User: How does this 79-residue minibinder sit on its target, a DUF664 domain-containing protein from the Terrabacteria group?

Starting design: SFDYDDYYLEFMPLEDPKGDSPYDIYLFLLYYYDSEDDELVQGNLLIFYNKKTGKVYIYLFERRYDKDGDYKNYAYKLN

Target: MLTDAFGRIREIVHEAVDGLSPDELAVRVDEGANSIAWLVWHLTRVQDDHVADAAGTEEVWIAQEWSERFALPFPSGATGYGHRAEDIAALGGSGIGAELLAGYHDAVHERTVAYLGTLDDADLERVVDDAWTPPVTLGVRLVSVVSDDLQHAGQAAFVRGWLERP

Predicted starting complex, target first:
């Protein structure tokens, strides 16, 4: 169930970025809109953060030096939470290409699938976050990551469709 | 601002890229104003349907904002 869902997210991410230049990936439909580059980076950062936290591992972003490869004008721990139009524009000005976005997502995806393969039903029933109401189990947390990723990936696909209008 | 008689619903069926998954997956996005609790609601309804077993798994995730912009997250497994 979960591995299938993350696989579909990966395919949407690849389709959203494939064949686009860094300038196209940076396009916003208006001044307040998120770009494809920001949406894909953000959803991947969120997935990386949550999976690493659940697994007790270092994020792929740092462990595989993706933060250095992206060279964004943000602190290395930034996930895009609280970002405003100027931050989205600054990411767009960094020349982020499709290969970099897809490559980072694939690295996070590989770690996600490997982690899911270590879990049993008892693991999924463990409470992992008391900040939600009610408190969430690992299983519910992982589905919440799927839900958030799909929302952002769907937005990226929308922006791509907007770019491709005649 | 929202009118509490108004709501927004978006439906996104997800493609199976290989065509061999036992699951159909659906995401519904619901945005509305809850006048009883005086909250703006951002909701994600995620449905997994296993075509081989006939089982359905339903998850609802809500973020509810008060007047001050503070929020709480809610997660429900509905089946």

Model: It lays its strands across the target's helices. Binder Leu14 and the following loop lie by target Arg8, while binder Leu27, Asn44, Leu46 and Phe61 cover the helix bearing target Ser147, Leu150 and Gln151. The fifth strand meets a target loop at Trp132 and Thr133. All structures and outcomes here are computed, and none is measured.

User: What does K18Y do?

Model: It is predicted to be tolerated. In the binder's loop, Lys18 has no steady partner, whereas tyrosine hydrogen-bonds to target Glu11. The added bond brings no clear benefit, and the starting design remains the current lead.

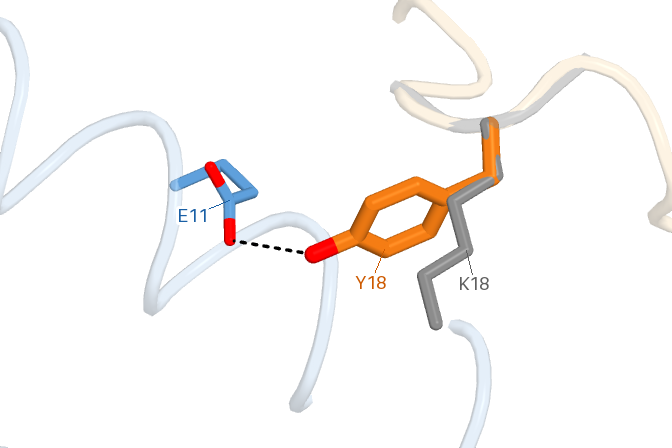
K18Y is shown with the old side chain in gray, the new one in orange and target Glu11 in blue. Each close-up shows one of several predicted models, with close polar atoms joined by dashes; a bond that most other predictions lack is treated as absent in the text.

User: And L14F, on the first strand?

Model: This edit is predicted to be advantageous. Leucine rests against target Arg8 and Leu150. Phenylalanine keeps the backbone hydrogen bond to Arg8 and the Leu150 contact, and reaches target Ile12 and Gly154. Its larger ring probably fills the space that glycine leaves open. This mutant becomes the current lead.

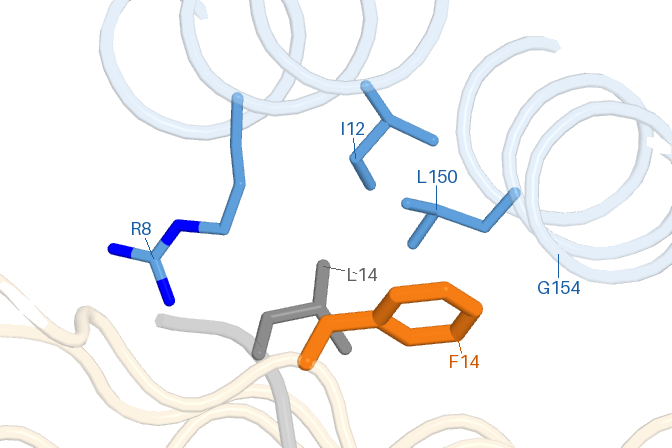
L14F is shown with target Arg8, Ile12, Leu150 and Gly154.

User: What about E15P in the binder's loop?

Model: The predicted effect is negative. Binder Glu15 only grazes target Arg8, while the proline mutant forms a backbone hydrogen bond to it. The contacts do not explain the loss, and glutamate stays.

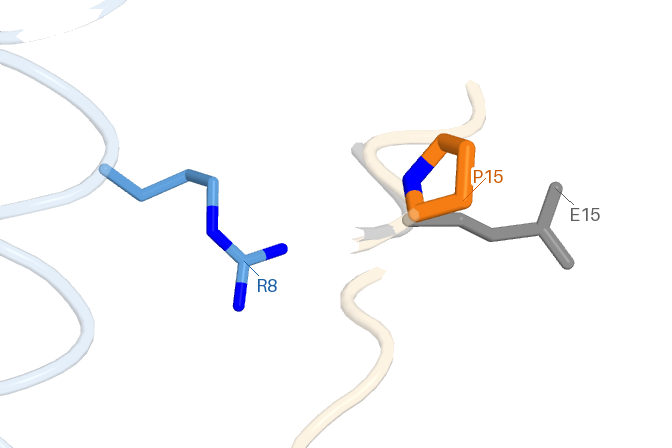
E15P is shown beside target Arg8.

User: How does L27A fare on the second strand?

Model: It is a large predicted loss. Binder Leu27 nestles against target Leu150 and Gln151, and alanine holds neither contact. Shortening the side chain probably leaves a gap in the interface.

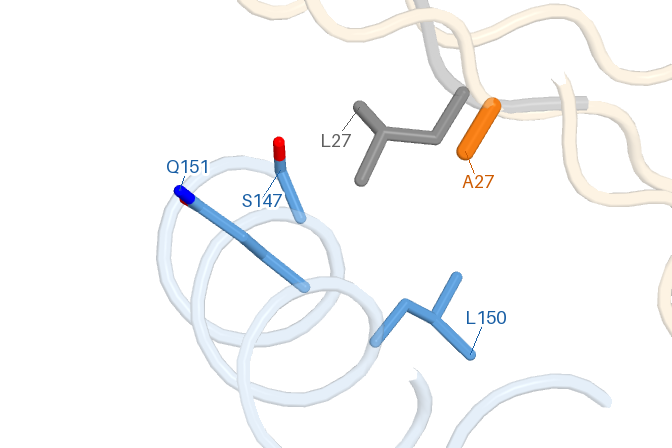
L27A appears with target Ser147, Leu150 and Gln151.

User: And L27Y at the same position?

Model: This is computed to be strongly unfavorable. Tyrosine touches target Leu150 and hydrogen-bonds to the backbone of target Ser147, but binder Phe14 leaves target Gly154, and binder Asn73 loses its backbone bond to target Thr133. Together with alanine, this suggests a space sized for leucine, which the current lead retains.

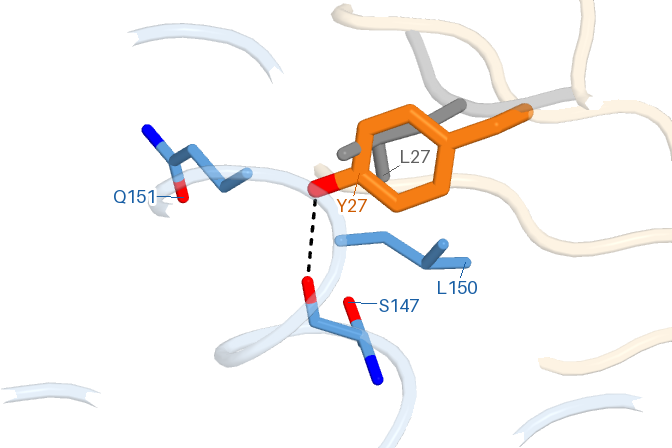
L27Y appears with target Ser147, Leu150 and Gln151.

User: What happens with S21H in the loop?

Model: The predicted effect is neutral. Binder Ser21 hydrogen-bonds to target Asp4 and Arg8. Histidine bonds to target Asp4 and Glu11 and leans on Arg8, so one polar arrangement seems to substitute for another. The edit is not kept.

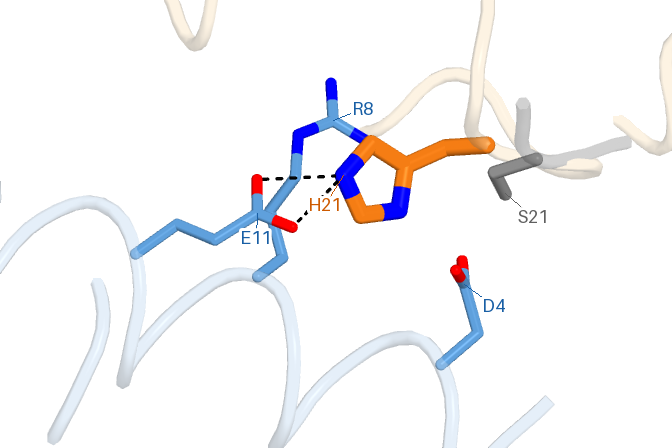
S21H is shown among target Asp4, Arg8 and Glu11.

User: What does F61R do on the fourth strand?

Model: It is predicted to be severely damaging, so binder Phe61 stays. The ring lies against target Val143, Ser144 and Ser147, and arginine trades those contacts for a salt bridge to target Asp148. The charge pair apparently cannot replace broad nonpolar packing.

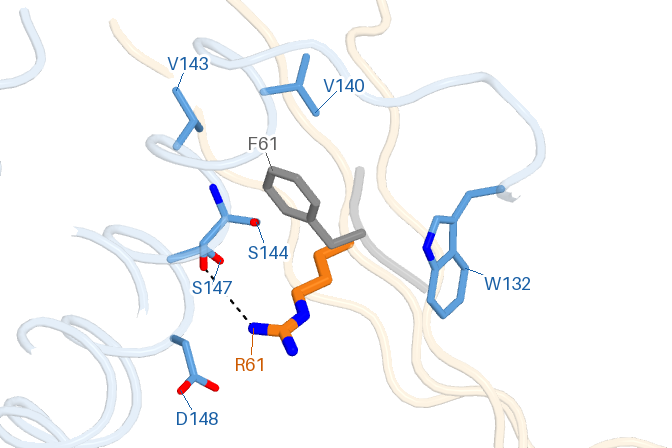
F61R is shown with target Trp132, Val140, Val143, Ser144, Ser147 and Asp148.

User: And Y59F, on that same strand?

Model: The swap is predicted to be tolerated. Both rings touch target Val143, and phenylalanine also meets target Met1. The hydroxyl appears dispensable, but the current lead is unchanged.

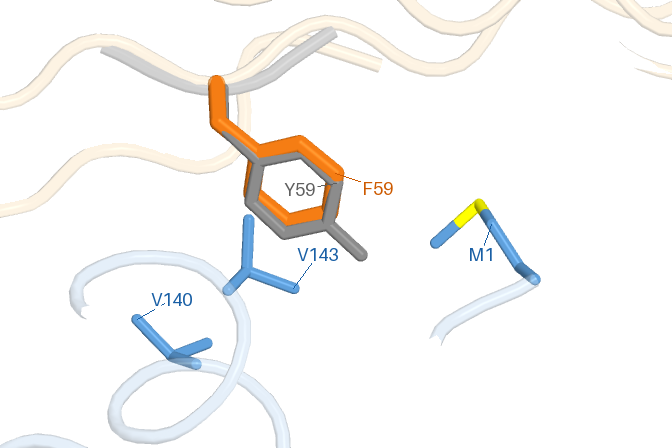
Y59F appears beside target Met1, Val140 and Val143.

User: How does P17K turn out?

Model: It is a predicted gain. Binder Pro17, in the loop, has no lasting contact in the current lead, whereas lysine forms a salt bridge with target Glu15. Neighboring binder Lys18 also settles against target Glu11. A long, positive side chain plausibly suits this acidic stretch of helix. The current lead now carries L14F and P17K.

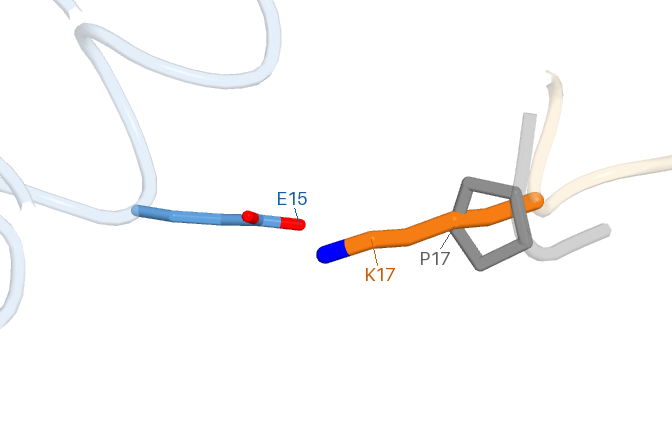
P17K is shown with target Glu15.

User: What does E15P do in this new background?

Model: Here the predicted effect is neutral, and the edit is not adopted. Glutamate and proline at binder position 15 both merely brush target Arg8. The earlier penalty may have come from having another proline nearby in the loop.

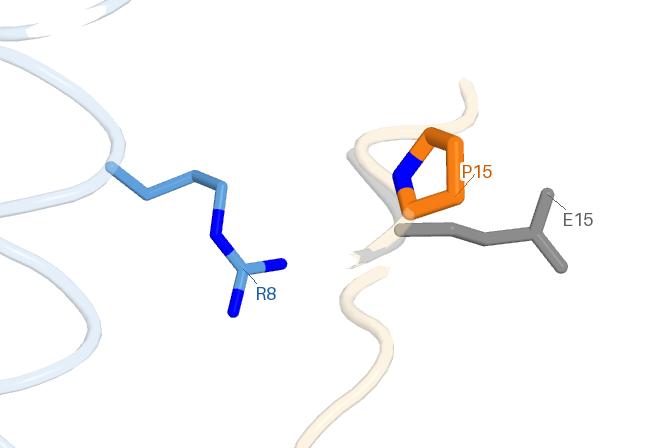
E15P appears next to target Arg8.

User: And K18Y in this background?

Model: It is again predicted to be tolerated. Binder Lys18 now forms a salt bridge with target Glu11. Tyrosine still rests on that residue but hydrogen-bonds to target Glu15, apparently an even exchange. Lysine stays.

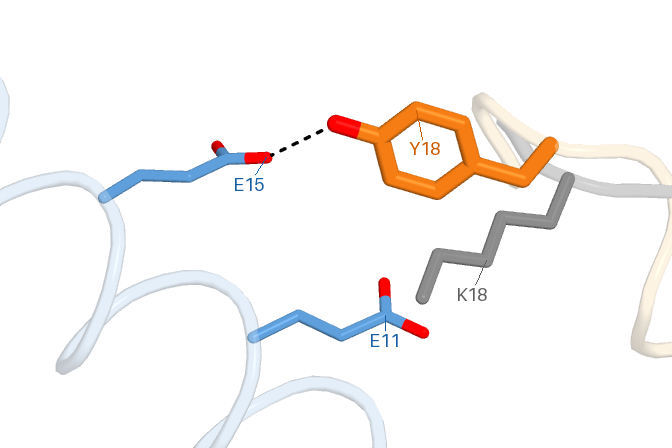
K18Y is shown with target Glu11 and Glu15.

User: What about N44L on the third strand?

Model: The predicted effect is strongly negative. Binder Asn44 hydrogen-bonds to target Ser147 and Gln151. Leucine is similar in size and touches Ser147, but its side chain cannot make those bonds, probably leaving the target's polar groups unsatisfied. Asparagine is retained.

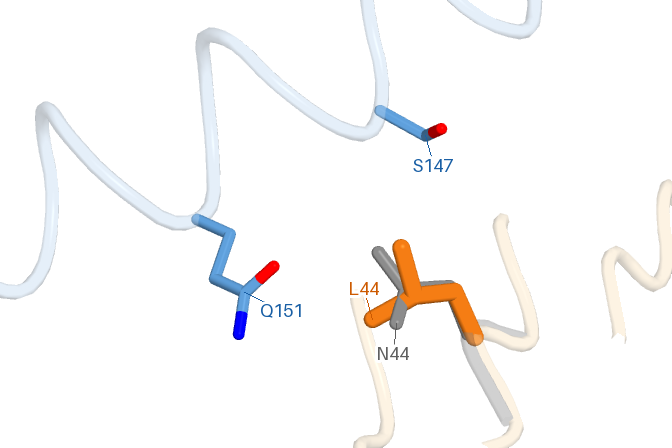
N44L appears with target Ser147 and Gln151.

User: How does Y59K fare?

Model: This mutant is computed to be highly unfavorable and is set aside. Binder Tyr59 sits against target Met1 and Val143, but with lysine the binder cannot be placed reliably, so its new contacts are unknown. Since phenylalanine is tolerated, the patch likely prefers a nonpolar ring to a charge.

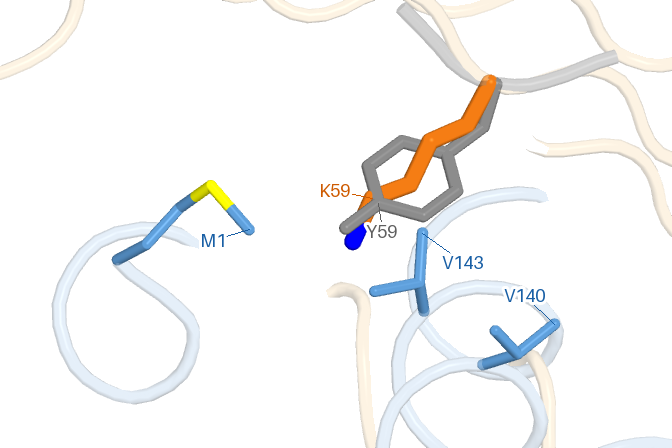
Y59K is laid onto the earlier design's pose, with target Met1, Val140 and Val143.

User: What comes of D16Q in the loop?

Model: It is a predicted loss. Binder Asp16 hardly reaches target Arg8, while glutamine lies against it and forms a hydrogen bond. However, binder Lys18 loses its salt bridge to target Glu11. That, or removing a negative charge near the arginine, may outweigh the new bond. Aspartate stays.

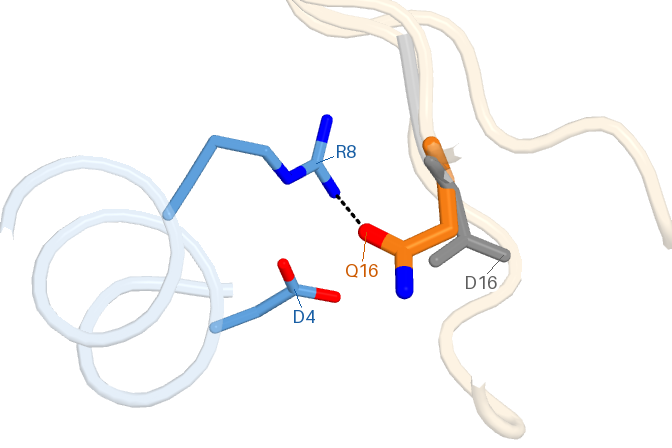
D16Q is shown near target Asp4 and Arg8.

User: And Y74W on the fifth strand?

Model: It is computed to be neutral. Either ring rests on target Thr133, and the larger one finds no additional partner. The current lead keeps Tyr74.

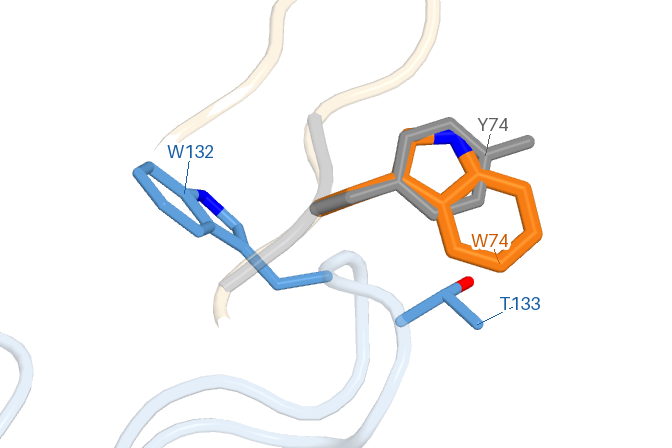
Y74W appears beside target Trp132 and Thr133.

User: What does L46A do on the third strand?

Model: It is predicted to be very damaging and is dropped. Binder Leu46 presses on target Ser147, which alanine scarcely reaches. Elsewhere, binder Tyr31 loses its hydrogen bond to target Gln151, and binder Lys17 its salt bridge, suggesting that leucine helps seat the wider interface.

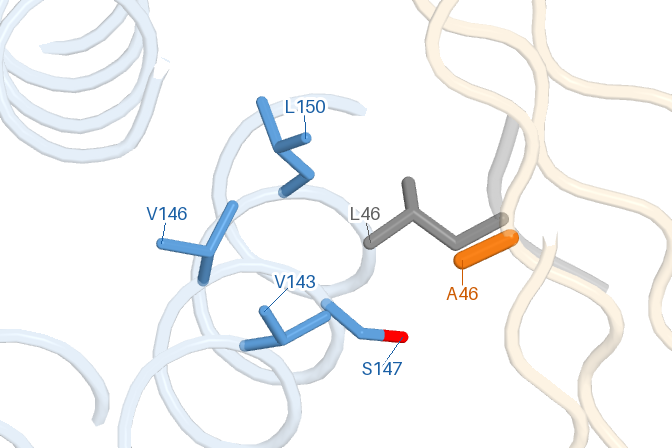
L46A is shown with target Val143, Val146, Ser147 and Leu150.

User: How about S21A?

Model: That brings a large predicted loss. Without the hydroxyl of binder Ser21, the hydrogen bonds to target Asp4 and Arg8 disappear, and binder Lys18 parts from target Glu11. As histidine is tolerated, hydrogen bonding seems to matter more here than small size. Serine remains.

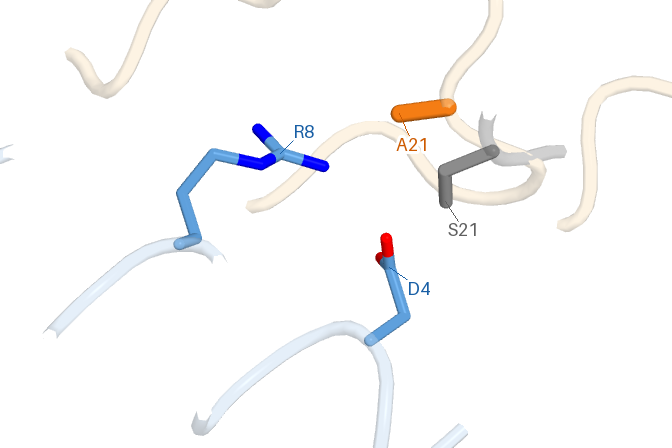
S21A appears with target Asp4 and Arg8.

User: What happens with K17D?

Model: The predicted effect is sharply negative, so binder Lys17 stays. Aspartate loses the salt bridge to target Glu15 and finds no stable partner, while binder Asn44 loses its bonds to target Ser147 and Gln151. Repulsion from the acidic helix surface is a likely cause.

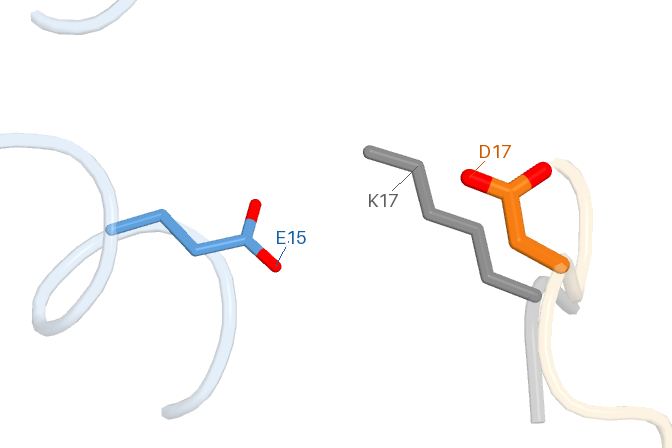
K17D is shown beside target Glu15.

User: Which design comes out best overall?

Model: The one carrying L14F and P17K, a large predicted gain over the start, with a confidently modelled interface.

Final design: SFDYDDYYLEFMPFEDKKGDSPYDIYLFLLYYYDSEDDELVQGNLLIFYNKKTGKVYIYLFERRYDKDGDYKNYAYKLN

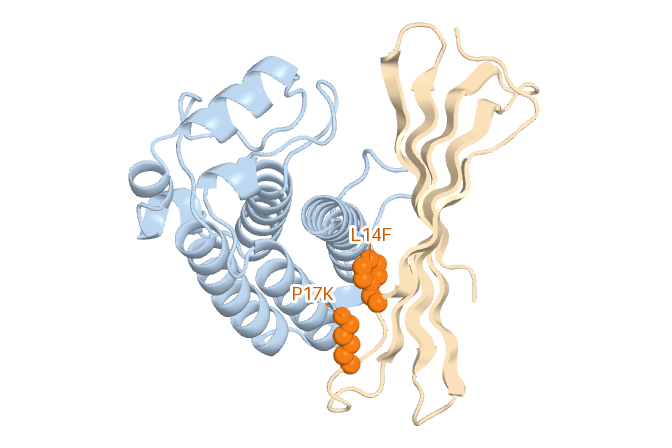
The whole final complex has the target in pale blue and the binder in pale orange, with the side chains changed by L14F and P17K as orange spheres.

User: What does this target want from a binder?

Model: The predictions favor well-fitted nonpolar side chains over its helices. That means phenylalanine at binder position 14 against target Ile12, Leu150 and Gly154, and leucines at binder positions 27 and 46 against target Leu150 and Ser147, respectively. Near target Val143, they favor binder Phe61 and either tyrosine or phenylalanine at position 59.

They also favor matched polar groups: binder Asn44 for target Ser147 and Gln151, a hydrogen-bonding serine or histidine at binder position 21 for target Asp4, and a positive lysine at binder position 17 for target Glu15. Binder positions 18 and 74 appear more forgiving.

In the binder, the predictions argue against shrinking either leucine, placing tyrosine at 27, replacing the rings at 59 or 61 with positive charges, removing hydrogen-bonding groups at 21 or 44, and making 17 acidic. They also prefer aspartate to glutamine at 16, a reminder that a new hydrogen bond has to be weighed against what the edit gives up.